Target, an integrase from Planctomycetota (possibly a single domain): MKKHEWREKTEDGGVRLVTATRHAGKWALQSRLKSEMEWTKFPTIPLEDLEALREVIWNKYQRSRVPHGHVLEIDQLIERAKN

Starting antibody Fv, numbered sequentially along each chain: VH: EVKLHQSGAELVNPGASVKISCKAPGYTSTDNVIEWVKQRPGHGLEWIGEILTSKGLTNYNEKFKDKATFTADTSSNTAYMQLSSLTSDDSAVYYCAKGSLKYWGQGTTVTVSS VL: DIELTQSPSSMYASLGERVTITCKASQDIKKFLNWFQQKPGKSPKTLIYHASTLADGVPSRFSGSGSGQDYSLIISSLEFEDMGIYYCLQNRRTPSTFGGGTKLELK

In silico complex, binder last:
Amino acid sequence: MKKHEWREKTEDGGVRLVTATRHAGKWALQSRLKSEMEWTKFPTIPLEDLEALREVIWNKYQRSRVPHGHVLEIDQLIERAKN
Amino acid sequence: EVKLHQSGAELVNPGASVKISCKAPGYTSTDNVIEWVKQRPGHGLEWIGEILTSKGLTNYNEKFKDKATFTADTSSNTAYMQLSSLTSDDSAVYYCAKGSLKYWGQGTTVTVSS
Amino acid sequence: DIELTQSPSSMYASLGERVTITCKASQDIKKFLNWFQQKPGKSPKTLIYHASTLADGVPSRFSGSGSGQDYSLIISSLEFEDMGIYYCLQNRRTPSTFGGGTKLELK
């Protein structure tokens, strides 16, 4: 199981914590506002989150921390999310 | 050093199909991604698409979706690209590559006779 | 699709000259840009990946820079073996796309 985490700034100045996991070839994503206790799970990963995940995965791939196939999987999800 | 080995040159009739092979050094990795690139004289380089050989998962450039079909044989670490309904515009050198275009095959020249 | 515009399309340069080739993307590609060299009859060879990282075995006279939409390949002192065609490629989004190429010839 691969776990990927990042933070991003929200429009109102808060912090969104994001966790993506890969298990058995399937990607899952959850997020939480830093000010809140509960994580929100996403049955379908939003396009903006897929694009952020791609940047994280690519940087790890360049450092040999994840295989190239993970980038391809994310790119396929991105194409599906566009329509 | 990674060497990709492509099948030999093809001379084919219009309307026919051709299947180009690309063999990576055999091993173990279940996440072998092979990319395909077209080069016509005077037209530069075009990315055709990619395949994750272990799962047969593909991403195609929309321009080539009805022209190219990728397959793979995981037991031999060989990826294939079939080009269908060949025309003179398909006459080109075709490359396979690995590692985000870091390692390239030697190229396969396809010539469609007129 | 993301378009890449290379400039110049061709050029002549003298040995020892500093050469700069540019690549402009139609949108921000966040340094997801690679540079390749192709000599006649040969497969492309990777020079630079991720805008500025030199590939293994590539001479230090090659460098890359840029961010956003604007990128450059620099050869600090041109050598005879640097003749060929240079391409940029973006891998920010599928499909990956190449620039139109820059043919570099010695005077």

All structures and binding outcomes here come from computation, not from experimental measurement.

## Step 1

Predicted effect on affinity, heavy-chain L52I/light-chain F32V: detrimental. In CDR-H2, Ile52 lies against target Gly69 and Leu72, as leucine did. In CDR-L1, Val32 keeps target Trp58 but loses the ring's contact with Glu55, and light-chain Lys30 loses its salt bridge to that glutamate. This loosening may be the cost, though neither substitution is isolated. The starting design remains the reference.

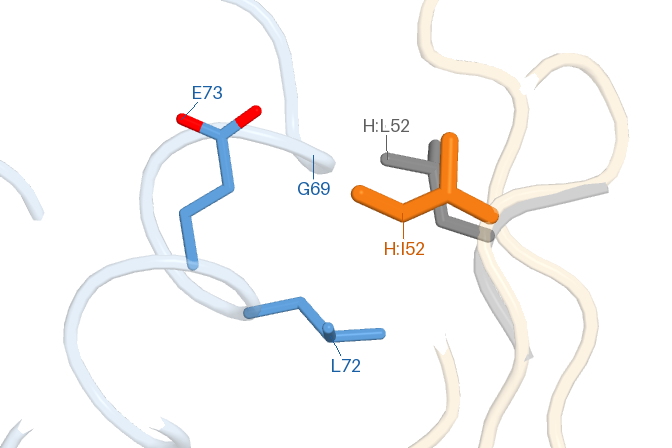
Heavy-chain L52I near target Gly69, Leu72 and Glu73, with the old side chain gray, the new one orange and target residues blue. Dashes in these pictures mark polar contacts in a single prediction; the discussion ignores those that don't recur across predictions.

## Step 2

When light-chain R92D is introduced, the complex is predicted to be much weaker. Arg92 in CDR-L3 forms a salt bridge with target Glu55 and a backbone hydrogen bond to target Arg54. The variant has no reliable pose, plausibly because aspartate brings negative charge up against Glu55. The reference stands.

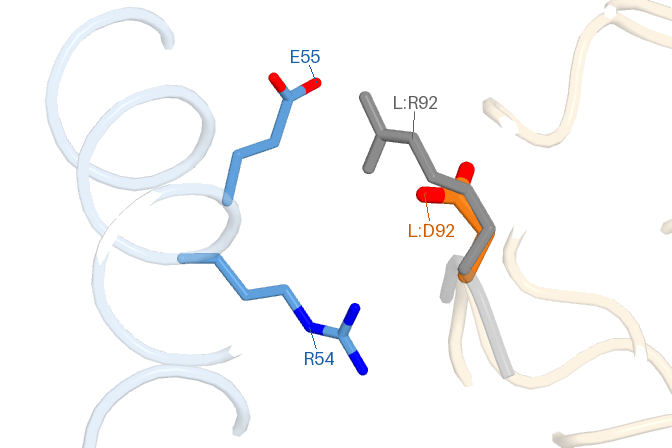
Light-chain R92D laid onto the reference pose, with target Arg54 and Glu55.

## Step 3

Variant heavy-chain G99D/light-chain R92L; predicted affinity increased relative to the reference. In CDR-H3, Gly99 only grazes target Tyr61 and His68, whereas Asp99 hydrogen-bonds to Tyr61. Leu92 gives up both of arginine's polar contacts and just brushes target Arg54. The new bond may outweigh those losses, and position 92 evidently need not be positive. Both substitutions enter the reference.

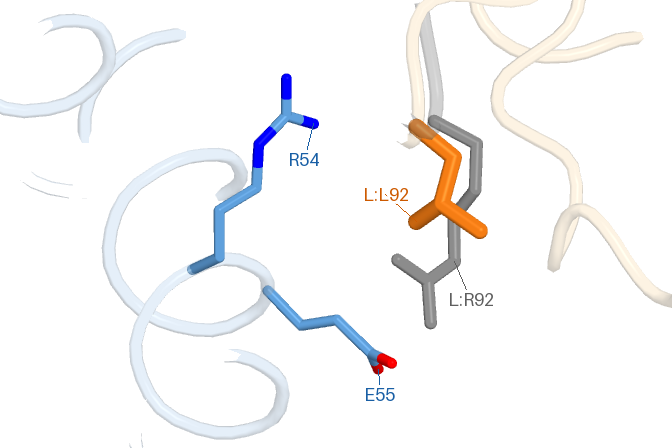
Light-chain R92L with target Arg54 and Glu55.

## Step 4

For the heavy-chain K55S/light-chain N91Q variant, the modelled interface binds worse. Lys55 in CDR-H2 pairs with target Glu73, despite the like charge of target Arg22 nearby; serine makes no lasting contact. Gln91 in CDR-L3 keeps asparagine's backbone hydrogen bond to target Arg54 and its packing against Trp58. The lost salt bridge is the likelier cause, and the pair is dropped.

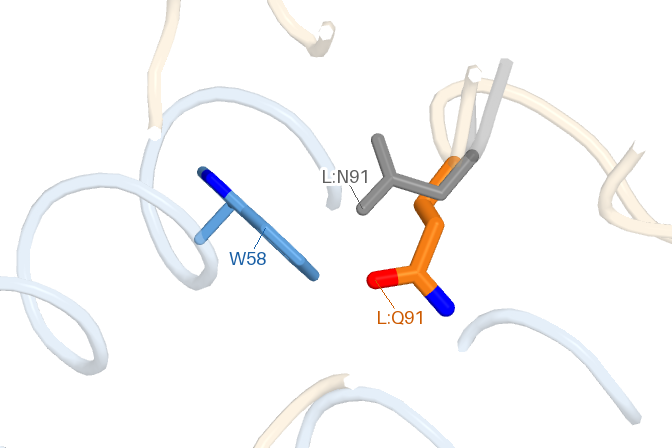
Light-chain N91Q with target Trp58.

## Step 5

Carrying heavy-chain L52S/light-chain K30Y, the Fv is expected to be a much weaker binder than the reference. Leu52 covers target Gly69 and Leu72, and Lys30 pairs with target Glu55. The variant cannot be placed with confidence, perhaps because serine supplies little nonpolar surface and tyrosine no positive charge. Neither is kept.

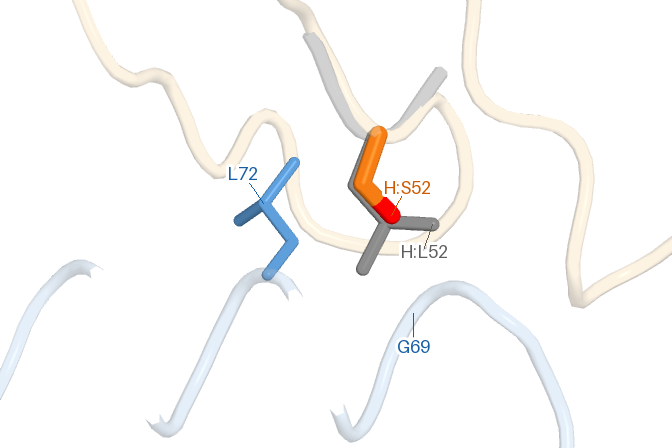
Heavy-chain L52S laid onto the reference pose, with target Gly69 and Leu72.

## Step 6

Predicted effect on affinity, heavy-chain D31F/V33P: strongly detrimental. In CDR-H1, Asp31 skims target Pro67, while Val33 rests on target His68 and Leu72. No dependable pose emerges. Proline may distort the loop, or phenylalanine may crowd the interface edge. The reference is unchanged.

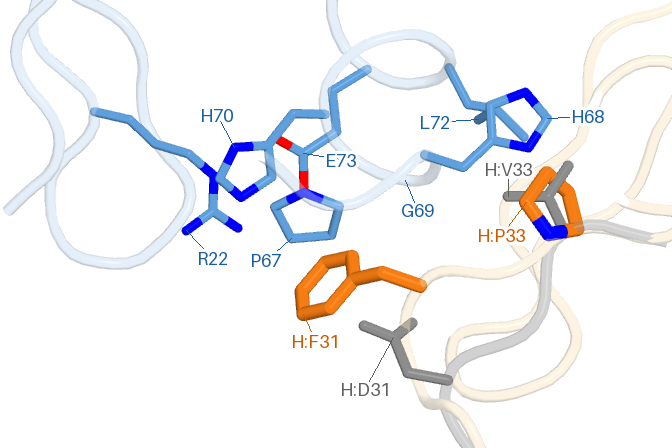
Heavy-chain D31F/V33P with target residues including Pro67, His68 and Leu72.

## Step 7

When heavy-chain S100I/light-chain N91S is introduced, the computed complex is far weaker. Ser100 in CDR-H3 hydrogen-bonds to target Tyr61 and His68, which an isoleucine side chain cannot do. Serine at 91 offers less surface to target Trp58 than asparagine. Either could explain why the pose becomes uncertain, and both are discarded.

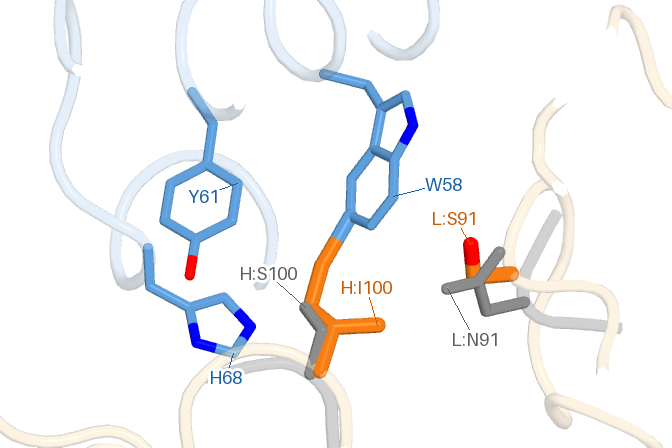
Heavy-chain S100I/light-chain N91S with target Trp58, Tyr61 and His68.

## Step 8

Variant heavy-chain E50V/light-chain R93K; predicted affinity sharply decreased relative to the reference. Glu50 in CDR-H2 touches target Leu72 and sits near the like-charged Asp75. Arg93 in CDR-L3 lies along target Glu51 and forms a salt bridge with it. Valine removes a repulsion and lysine preserves a charge, so the old contacts do not readily explain the lack of a credible pose. The reference holds.

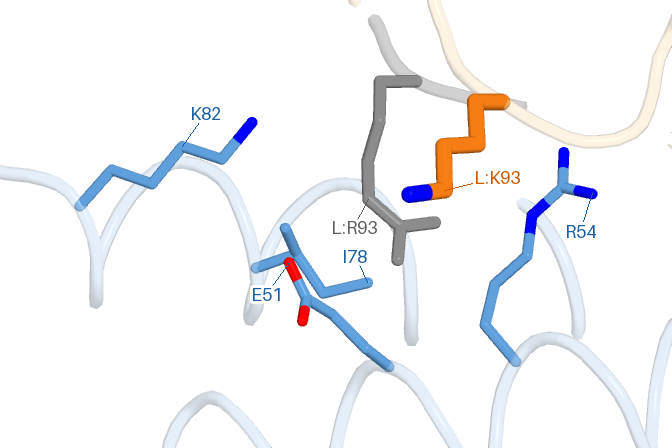
Light-chain R93K with target Glu51, Arg54, Ile78 and Lys82.

## Step 9

For the heavy-chain I51V/L57R variant, the interface is predicted to bind much worse. Both CDR-H2 residues make only glancing contacts, Ile51 with target Leu72, and Leu57 with target Leu72, Glu73 and Gln76. The variant finds no convincing pose. Such light contacts explain little, although arginine may sit poorly beside the nonpolar Leu72. The pair is set aside.

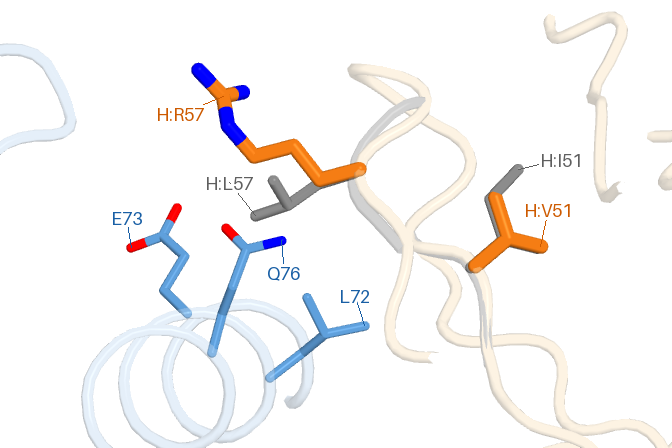
Heavy-chain I51V/L57R laid onto the reference pose, with target Leu72, Glu73 and Gln76.

## Step 10

Carrying light-chain F32N, the Fv is expected to bind far more weakly than the reference. Phe32 lies against target Glu55 and Trp58. Asn32 stays against Trp58 and hydrogen-bonds to it and to target Gln62, but leaves Glu55. Light-chain His50 gains contact with Gln62, while light-chain Thr94 loses target Glu79. In this setting the new bonds apparently fail to repay the lost packing, and Phe32 stays.

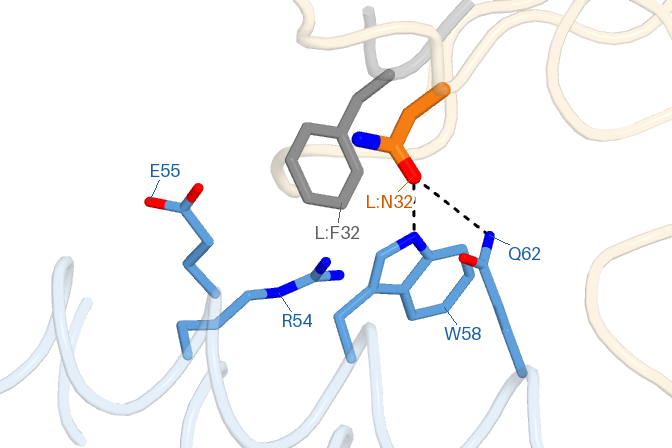
Light-chain F32N with target Arg54, Glu55, Trp58 and Gln62.

## Step 11

Predicted effect on affinity, heavy-chain D31Y/K55W: strongly detrimental. Asp31 lightly touches target Pro67, and Lys55 pairs with target Glu73. With two large rings in their place, no trustworthy pose results. Crowding and the loss of lysine's charge are both plausible causes, echoing steps 6 and 4. The reference stays.

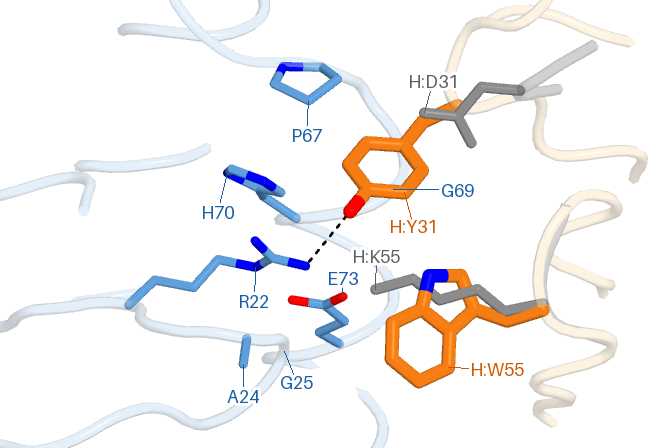
Heavy-chain D31Y/K55W with target residues including Arg22, Pro67 and Glu73.

## Step 12

When heavy-chain E50R/light-chain N91Q is introduced, the modelled complex is tighter. Arg50 keeps contact with target Leu72 and turns the repulsion with Asp75 into a salt bridge, although it approaches target Arg54. Gln91 repeats asparagine's contacts. Heavy-chain Asp31 settles against target Pro67 and His68, while heavy-chain Lys55 loses its bridge to Glu73. The charge reversal is the likelier source of the gain, but it is not tested alone. Both substitutions join the reference.

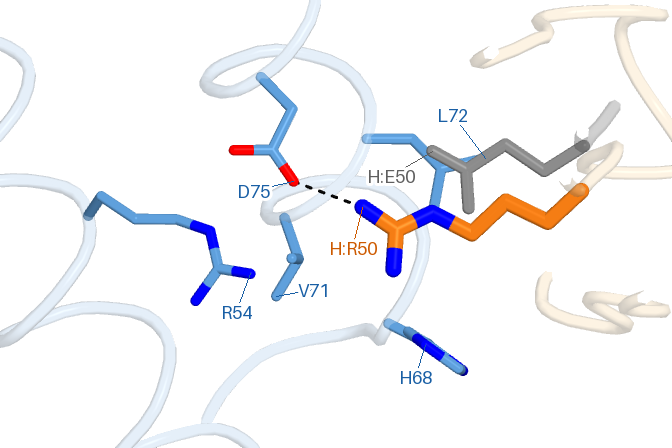
Heavy-chain E50R with target Arg54, His68, Val71, Leu72 and Asp75.

## Step 13

Variant heavy-chain D31S; predicted affinity decreased relative to the reference. Asp31 now rests on target Pro67 and His68 and hydrogen-bonds to the backbone of His68 and Gly69. Serine holds none of these contacts. A carboxylate probably suits the backbone amides at the start of this target helix, so Asp31 is retained.

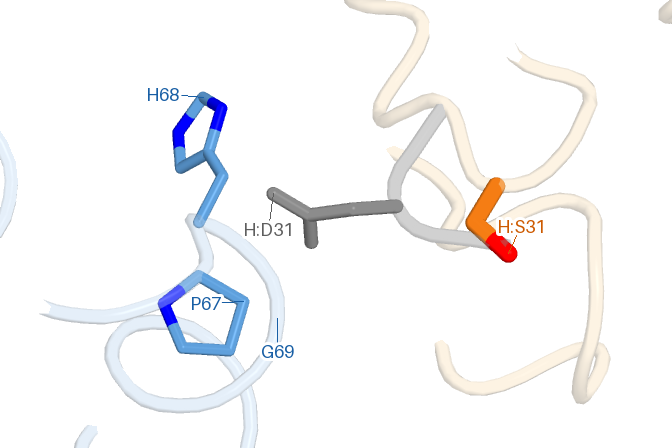
Heavy-chain D31S with target Pro67, His68 and Gly69.

## Step 14

For the heavy-chain E35N variant, the computed interface binds worse. Glu35 in CDR-H1 only just reaches target His68, and the shorter, neutral asparagine makes no persistent contact. So faint a contact hardly explains the loss; glutamate may also help position nearby binder side chains. The reference is kept.

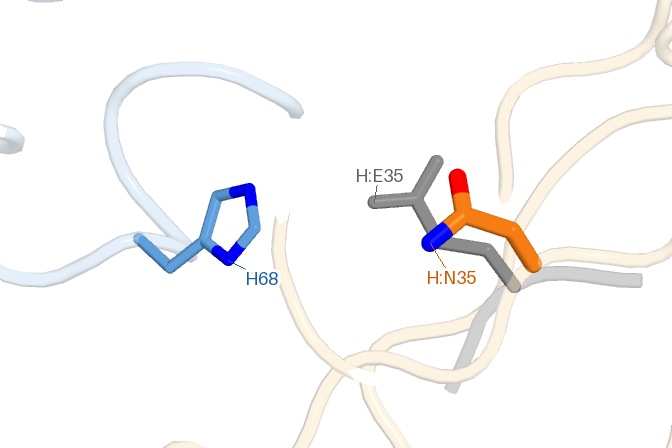
Heavy-chain E35N with target His68.

## Step 15

Carrying heavy-chain N59H/light-chain R93N, the Fv is predicted to be a much weaker binder than the reference. His59 in CDR-H2 still touches target Leu72 but lacks asparagine's hydrogen bond to its backbone. Asn93 loses arginine's salt bridges to target Glu51 and Glu55. Heavy-chain Lys55 and Asp99 regain their bonds to target Glu73 and Tyr61, apparently too little compensation. Neither substitution is adopted.

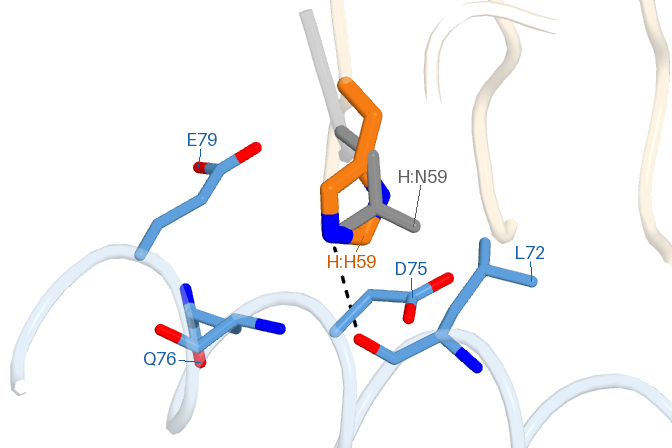
Heavy-chain N59H with target Leu72, Asp75, Gln76 and Glu79.

## Step 16

Predicted effect on affinity, light-chain F32N: beneficial. Phenylalanine's packing against target Glu55, Trp58 and Asn59 gives way to a hydrogen bond with Trp58. Light-chain Leu92 gains contact with Trp58 and a backbone hydrogen bond to target Arg54, and light-chain Arg93 bonds to the backbone of target Glu51. Since step 10, the reference has changed only by heavy-chain E50R/light-chain N91Q, which may let CDR-L3 settle closer once the ring is gone. The substitution is carried forward.

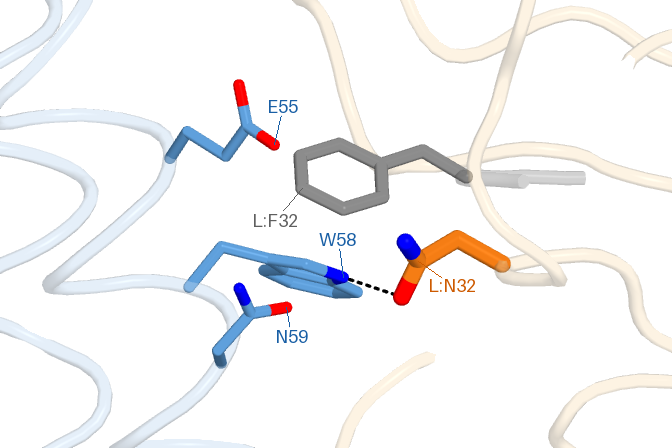
Light-chain F32N with target Glu55, Trp58 and Asn59.

## What the predictions favor

The best design carries heavy-chain E50R/G99D and light-chain F32N/N91Q/R92L. It has a confidently modelled interface and is predicted to bind far better than the start.

Final sequence: VH: EVKLHQSGAELVNPGASVKISCKAPGYTSTDNVIEWVKQRPGHGLEWIGRILTSKGLTNYNEKFKDKATFTADTSSNTAYMQLSSLTSDDSAVYYCAKDSLKYWGQGTTVTVSS VL: DIELTQSPSSMYASLGERVTITCKASQDIKKNLNWFQQKPGKSPKTLIYHASTLADGVPSRFSGSGSGQDYSLIISSLEFEDMGIYYCLQQLRTPSTFGGGTKLELK

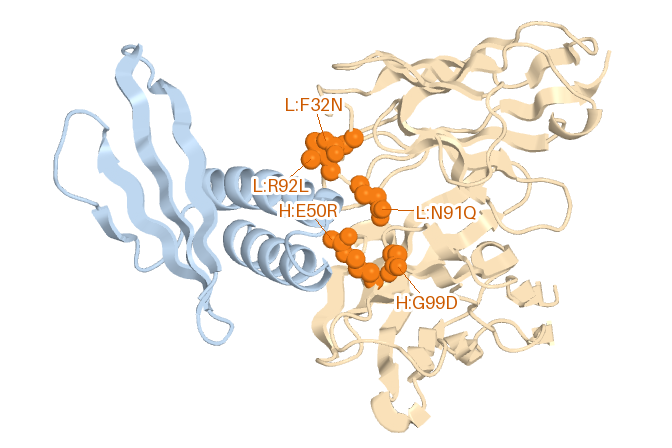
The final complex, with the target pale blue, the binder pale orange and side chains that differ from the start as orange spheres.

The predictions favor positive side chains facing the target's acidic helices: heavy-chain Arg50 at Asp75, heavy-chain Lys55 at Glu73, and light-chain Lys30 and Arg93 around Glu55 and Glu51. Nonpolar heavy-chain Val33, Leu52 and Leu57 cover the patch around target Gly69 and Leu72, while light-chain Gln91 and Leu92 lie against target Trp58.

Compact polar residues supply hydrogen bonds: heavy-chain Asp31 and Asn59 to the target backbone, and light-chain Asn32 to Trp58, though Asn32 helps only with heavy-chain Arg50 and light-chain Gln91 present. Heavy-chain Asp99 and Ser100 near target Tyr61 are worth keeping, as is heavy-chain Glu35.

The clearest things to avoid are an acid at light-chain 92 and trimming heavy-chain Asp31 or Glu35. Aromatics at heavy-chain 31, proline at heavy-chain 33 and removal of the positive residues facing target glutamates at light-chain 30, light-chain 93 and heavy-chain 55 also look unfavorable, though that evidence comes only from paired substitutions.